# Engineering an antibody Fv against a Streptomycetaceae carrier domain-containing protein

The target was a carrier domain-containing protein from Streptomycetaceae.

Target sequence: MLTDRDVRELVAGVLELDVADVGIDKSFYGDLEMDSLHKAEFVVALERATGAEFDPADAARMDSVGDVMRLLHDRHQVP

Starting Fv, numbered sequentially along its heavy (H:) and light (L:) chains: VH: QITLKESGPTLVKPTQTLTLTCTFSGFSLDTFGTKVSWIRQPPGKALEWLASIDWLDIKTYNPSLKSRLTVTKDTSKNQVVLTMTNMDPVDTATYYCARVSNGYFDYWGQGTLVTVSS VL: DIQMTQSPSSLSTSVGDRVTITCRASQDISDYLAWYQQKPGKAPKLLIYDADSLESGVASRFSGSGSGTDFTFTISSLQPEDVATYFCQQDARKPYTFGQGTKLEIK

Predicted starting complex, target first:
């Protein structure tokens, strides 16, 4: 099962940040400077972690760790 | 089930390059979130993190040692390799590889003592 | 770099006693702190992660608490097999850094 720490670590890895900089409500685009290539890498990594597929509408909803956790909760995703 | 083991020379002369191999089993660097780190411990002193490599092939290094360190992986062999250049007697330590969970080290190898001496 | 300061550096106490070890970070590390046990000639063993979460298979007499800069590790009732050196480690920011350790002995 993915935790918020797991998602924060994934984001930090893709963006080459420290996990302490990836706050739960930090905007990926606005606060963390994630670009479209980073976003695609993150979504692919998340798909491998969960075994799920996320379409563009799902990806558009992912702009913070909090958003990702809410999306995963709504889909009952477990590793 | 999960094991890691360090291998390489136990005696190195000053200025030489150290190469250590971590061979592990029970997990793969192809698996989401998997990361392996190298940590060393000089006799009687604190542990010091050296480098990590993860499932995305992202490498991170301790800034104080970055110019001397290289970490690589061979996922098909379940191996991670550390190279450290220009060894000095102060680098004498037990070198560990460890699996990383999030940022902490949940499984460790037994360690290998590397002595740097003329 | 974030410096981790442990106290005390050594401690000698009796079986059954409550043991408390502290760790202070030089800057805020939230709850990104782990505690390890290391016996002579052995690799460290993870006991506590995320400041207060017990690693699977670790005895319930071990616990951790704290956030920010001040952290505490507790053994509720010391057992003979708990003789070891204990380390804290922050995983908030690279380089990951460790405390110098606390050597625990039995009187």

Every structure and every effect on binding described here was computed by a predictive model rather than measured.

## The heavy-chain loops and the target's first helix

Round 1. The double mutation H:L56V/H:N102D compromised predicted affinity, so the starting design remained the incumbent, the best so far. In CDR-H3, H:N102 had rested against target R5 and E9. Aspartate made a backbone hydrogen bond with R5, but left E9 and brought its negative charge near target D6, a plausible source of repulsion. In CDR-H2, H:V56 only grazed target R48.

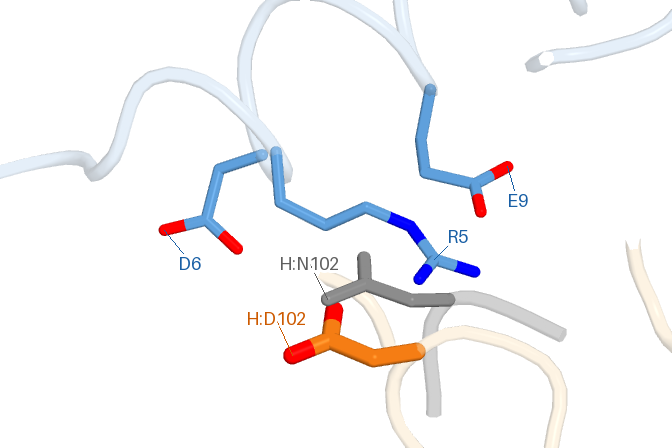
H:N102D beside target R5, D6 and E9, with the old side chain gray, the new one orange and target residues blue. The close-ups each come from a single predicted structure, whose polar contacts are dashed; a bond that most other predictions lack is treated as absent in the text.

Round 2. Judged against the incumbent, H:I58R/H:N102Y conferred improved predicted binding, and both mutations were carried forward. Tyrosine kept the contacts with target R5 and E9, and also packed against D6 and hydrogen-bonded to it. A large, neutral ring with a polar tip probably suited this patch of mixed charge, although its effect was not isolated. In CDR-H2, H:R58 lay against target G13 as isoleucine had, while H:W55 lost contact with target A45.

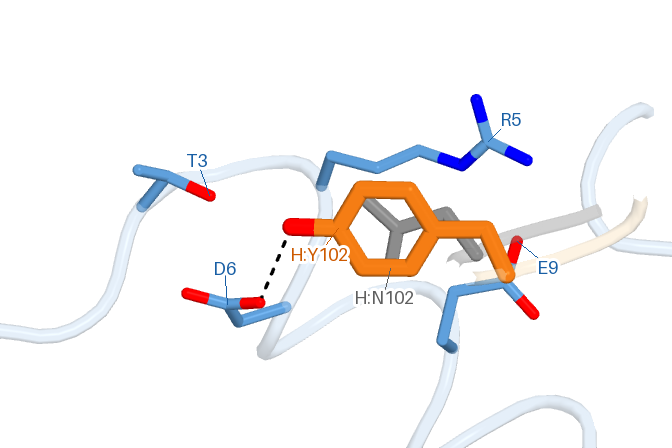
H:N102Y beside target T3, R5, D6 and E9.

## CDR-H3 and its neighboring loops

Round 3. Relative to the incumbent, H:Y102Q/L:Y32Q made the modelled interaction far weaker and was discarded. H:Q102 still hydrogen-bonded to target D6 but packed only against R5. In CDR-L1, L:Y32 had covered target R5, V19 and A20, which glutamine merely brushed, and the salt bridge from L:D50 to R5 disappeared. Flexible amides apparently could not replace the broad surfaces of the rings.

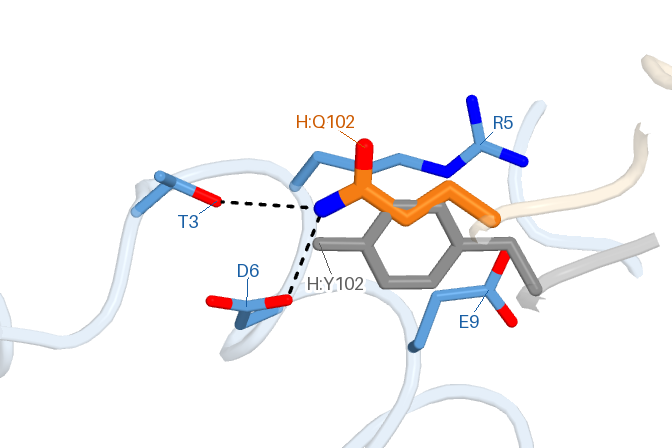
H:Y102Q beside target T3, R5, D6 and E9.

Round 4. When placed in the incumbent, H:T34S/H:S101T/L:E55Q appeared favorable to predicted binding, and all three were kept. These positions, in CDR-H1, CDR-H3 and CDR-L2 respectively, had no lasting contact with the target before or after. The contacts therefore did not explain the gain.

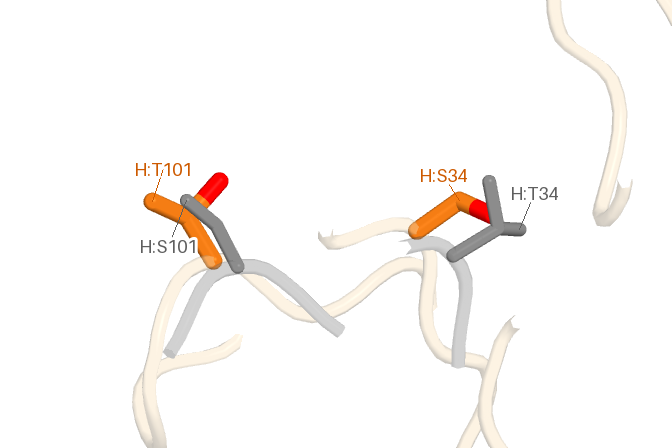
H:T34S/H:S101T, with no target residue near enough to be drawn.

Round 5. The H:Y102D/L:Y32E mutations severely compromised predicted affinity and were rejected. In the incumbent, H:Y102 now hydrogen-bonded to target T3 as well as D6. Aspartate gave up those bonds, packed only against R5 and put like charge beside D6. L:E32 formed salt bridges with target R5 and R8, but the tyrosine's packing and the L:D50 bridge to R5 were lost. The new charge pairs evidently did not repay the combined losses.

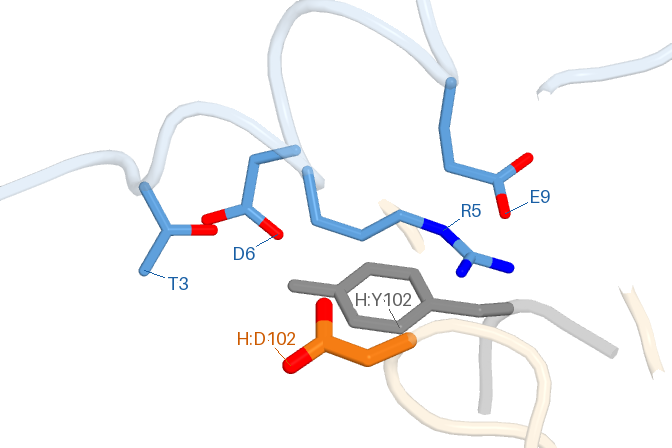
H:Y102D beside target T3, R5, D6 and E9.

Round 6. Judged against the incumbent, H:Y102N/L:K94R conferred diminished predicted binding and was dropped. Restoring asparagine removed the contacts with target T3 and D6, the likely cost. In CDR-L3, L:R94 kept lysine's backbone hydrogen bond to target D18, adding a salt bridge to it and a hydrogen bond to the backbone of target L17.

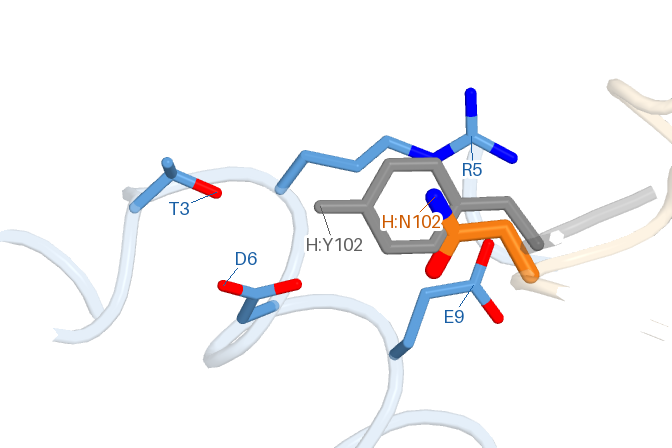
H:Y102N beside target T3, R5, D6 and E9.

Round 7. Relative to the incumbent, H:F32L/H:Y102F/L:Y32P made the computed interaction much weaker and was not kept. The Fv could not be placed reliably on the target, so its new contacts were unknown. The mutations removed the CDR-H1 ring that had touched target L2, L10 and A49, the hydroxyl of H:Y102, and the ring of L:Y32. Proline may also have distorted CDR-L1, but no single change could be blamed.

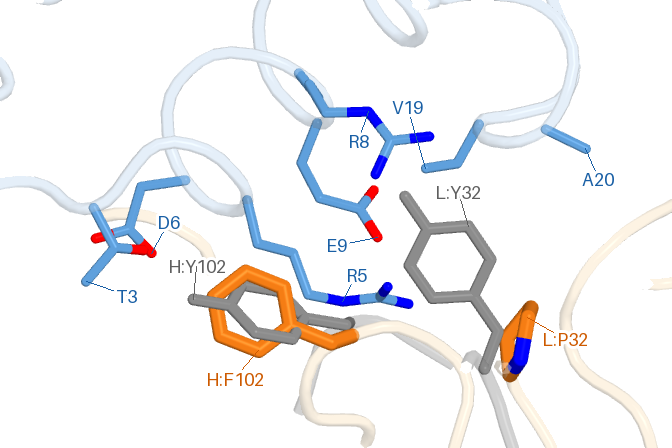
H:Y102F/L:Y32P with target T3, R5, D6, R8, E9, V19 and A20.

Round 8. In the incumbent, H:Y102N/H:G103T appeared highly unfavorable to predicted binding and was set aside. H:N102 retained only a hydrogen bond to target D6. H:G103 had skimmed target R5, and threonine made similarly faint contact with E9 and V19. The loss exceeded that of round 6, which shared H:Y102N, hinting that the loop benefited from glycine's small size or flexibility.

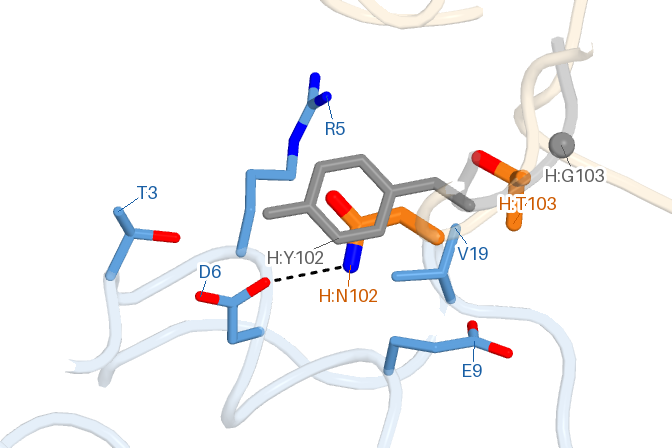
H:Y102N/H:G103T with target T3, R5, D6, E9 and V19.

Round 9. The H:Y102N/L:R93Q mutations sharply reduced expected affinity, and the incumbent stood. H:N102 touched only target R5. In CDR-L3, L:R93 had formed salt bridges with target D18 and D21 and lain against A20, whereas neutral glutamine simply packed against D18. Removing a positive charge from this acidic patch probably compounded the loss of the tyrosine.

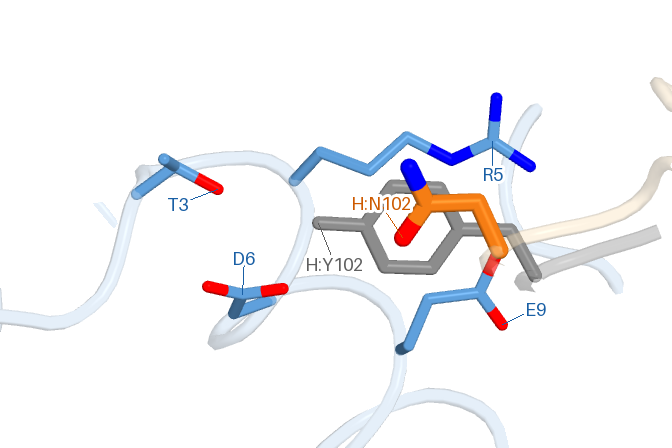
H:Y102N with target T3, R5, D6 and E9.

Round 10. Judged against the incumbent, H:D30W/H:W55D/H:Y102E conferred poorer modelled binding and was rejected. H:E102 gained a salt bridge with target R5, but lost the hydrogen bonds to T3 and D6 and sat near the like charge of D6. H:D55 gave up tryptophan's contact with target R48, although H:F32 now reached A45 and R48. Neither residue at H:30 engaged the target steadily.

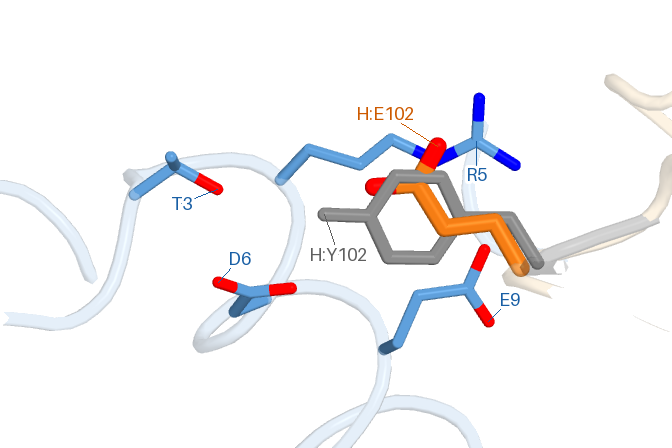
H:Y102E beside target T3, R5, D6 and E9.

## The residues around target R5

Round 11. Relative to the incumbent, H:V100T/L:Y32F made the predicted interaction stronger, and this design became the incumbent. L:F32 kept a ring against target R5 and V19 but no longer met A20, suggesting that the hydroxyl was dispensable. H:100 made no stable target contact as either residue. Elsewhere, H:W55 gained packing against target A49, and H:L56 against R48. This closer fit of CDR-H2 may have supplied the gain, but it could not be assigned to either mutation.

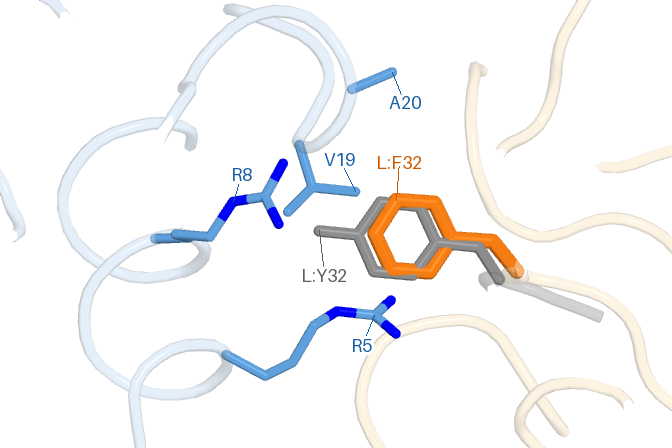
L:Y32F beside target R5, R8, V19 and A20.

Round 12. When introduced into the incumbent, H:Y102K/L:D91E seemed strongly unfavorable to computed binding and was discarded. The charges looked complementary, as H:K102 paired with target D6 and L:E91 preserved the CDR-L3 salt bridge to R5. However, the hydrogen bond to target T3 vanished, along with the newly gained CDR-H2 contacts and the backbone hydrogen bond between L:A92 and target A20. The new side chains may have shifted how the Fv sat.

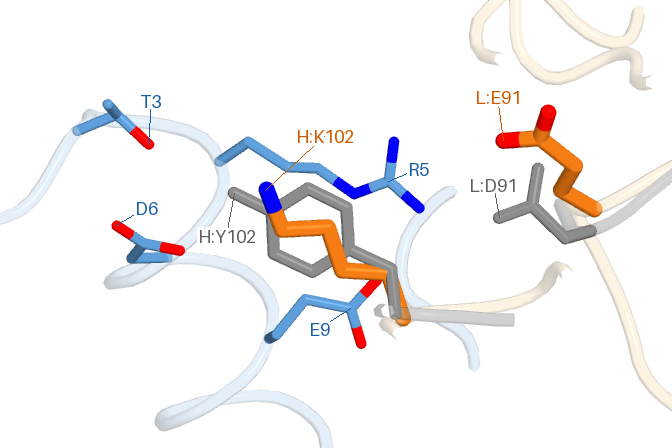
H:Y102K/L:D91E with target T3, R5, D6 and E9.

## Position 32 of each chain and the CDR3 loops

Round 13. The H:F32L/L:K94R mutations compromised predicted affinity and were dropped. In CDR-H1, H:F32 had spanned target L2, D6 and A49, while the smaller leucine missed D6. L:R94 retained lysine's bonds to target D18 and again reached the backbone of target L17. Reduced packing was a possible cause, but the two effects were not separated.

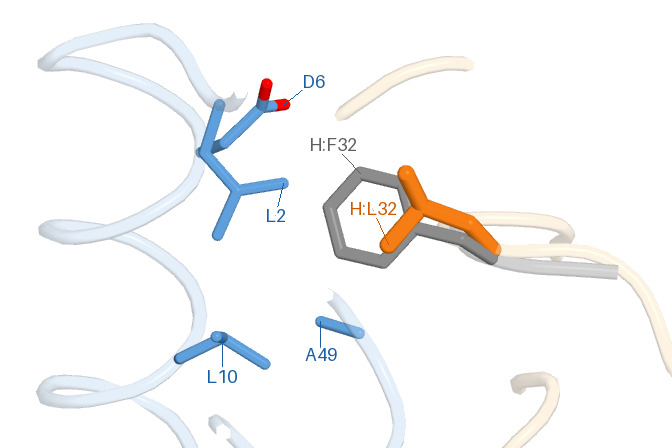
H:F32L beside target L2, D6, L10 and A49.

Round 14. Judged against the incumbent, H:Y102N/H:G103E/L:F32Y conferred greatly diminished predicted binding and was rejected. Asparagine again lost target T3 and D6, while H:E103 pressed a negative charge against target E9, probably adding repulsion. L:Y32 regained target A20, and L:D91 added a backbone hydrogen bond to R5, but the CDR-H2 contacts from round 11 were lost.

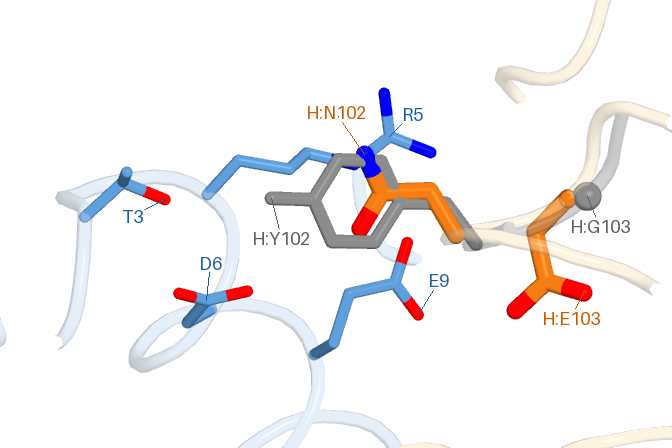
H:Y102N/H:G103E with target T3, R5, D6 and E9.

Round 15. Relative to the incumbent, H:F32V/H:Y102I/L:F32W made the modelled interaction far weaker and was not retained. H:V32 reached only target A49, H:I102 reached only R5, and H:L56 lost R48. The larger L:W32 spread across target R5, R8, V19 and A20, and H:K35 gained a salt bridge with E9. Replacing the heavy-chain rings with short, branched side chains probably outweighed these additions, leaving tryptophan's own effect unresolved.

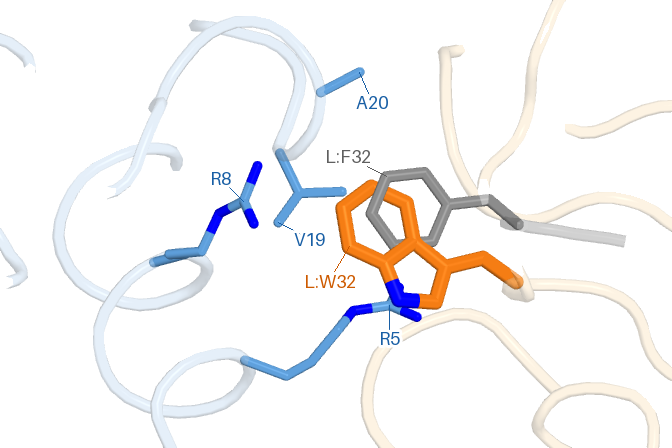
L:F32W beside target R5, R8, V19 and A20.

Round 16. In the incumbent, L:F32Y/L:R93K/L:K94R appeared unfavorable to predicted binding and was set aside. Tyrosine touched target R5 and V19 as phenylalanine had, and L:R94 added its bond to the backbone of target L17. L:K93 kept the salt bridge to target D21 but lost that to D18. Arginine's broad guanidinium group may span these acids better than lysine's amine, though the other mutations could have contributed.

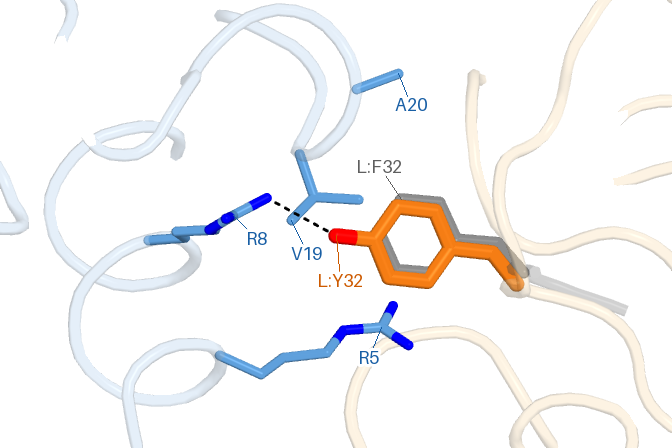
L:F32Y beside target R5, R8, V19 and A20.

Round 17. The H:F32M/L:A92I/L:K94N mutations left predicted affinity about the same, so the incumbent stayed. H:M32 held target L2 and A49 but lost D6, as leucine had, so losing that contact did not always bring a net penalty. L:N94 gave up the salt bridge to target D18 while keeping the backbone hydrogen bond. L:I92 preserved its backbone bond with target A20 and added packing there, and L:D91 gained a backbone bond to R5. Gains and losses may have cancelled.

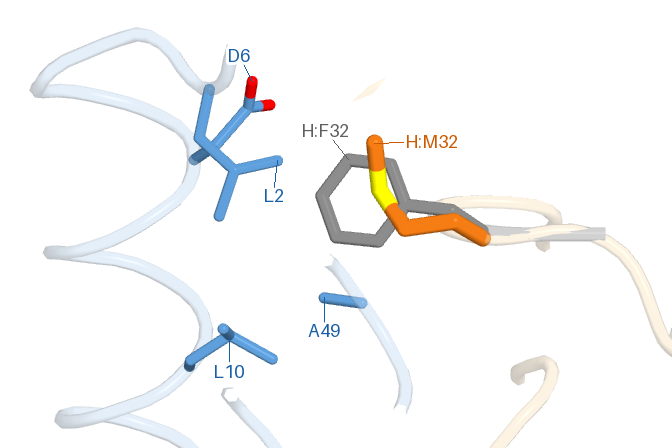
H:F32M beside target L2, D6, L10 and A49.

## The interface as a whole

The best design emerged from round 11 and carried H:T34S/H:I58R/H:V100T/H:S101T/H:N102Y/L:Y32F/L:E55Q. It was predicted to bind far better than the starting Fv, with a confidently modelled interface.

Final sequence: VH: QITLKESGPTLVKPTQTLTLTCTFSGFSLDTFGSKVSWIRQPPGKALEWLASIDWLDRKTYNPSLKSRLTVTKDTSKNQVVLTMTNMDPVDTATYYCARTTYGYFDYWGQGTLVTVSS VL: DIQMTQSPSSLSTSVGDRVTITCRASQDISDFLAWYQQKPGKAPKLLIYDADSLQSGVASRFSGSGSGTDFTFTISSLQPEDVATYFCQQDARKPYTFGQGTKLEIK

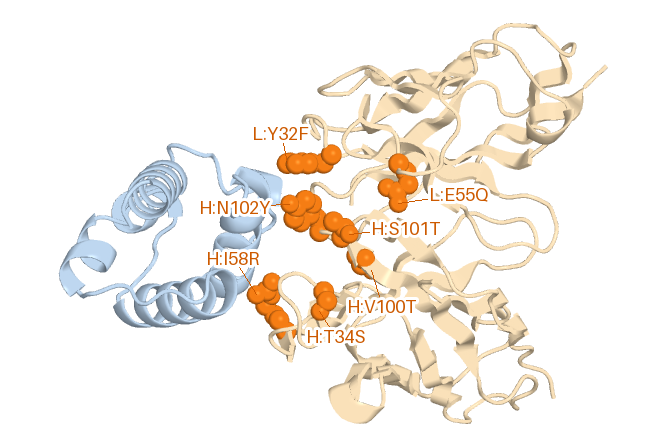
The final complex, with the target pale blue, the binder pale orange and side chains that differ from the start as orange spheres.

The predictions favored aromatic packing around the target's first helix. Tyrosine at H:102 covered target R5, D6 and E9 while hydrogen-bonding to T3 and D6, and every design that replaced it fared worse, although each also carried other mutations. Phenylalanine suited L:32, against target R5 and V19. A large hydrophobic residue suited H:32, against target L2 and A49, with methionine tolerated in one combination. H:W55 and H:L56 extended the packing to the target helix bearing R48 and A49.

The favored charge pattern placed L:D50 and L:D91 against target R5, and L:R93 against target D18 and D21. L:92 and L:94 supplied backbone hydrogen bonds that survived changes in their side chains, although no design with arginine at L:94 improved.

The predictions argued against acidic residues at H:102 or H:103, near target D6 and E9, and against replacing H:G103, removing the ring at L:32 or giving up arginine at L:93. No design that gained a salt bridge while losing an interface ring came out ahead.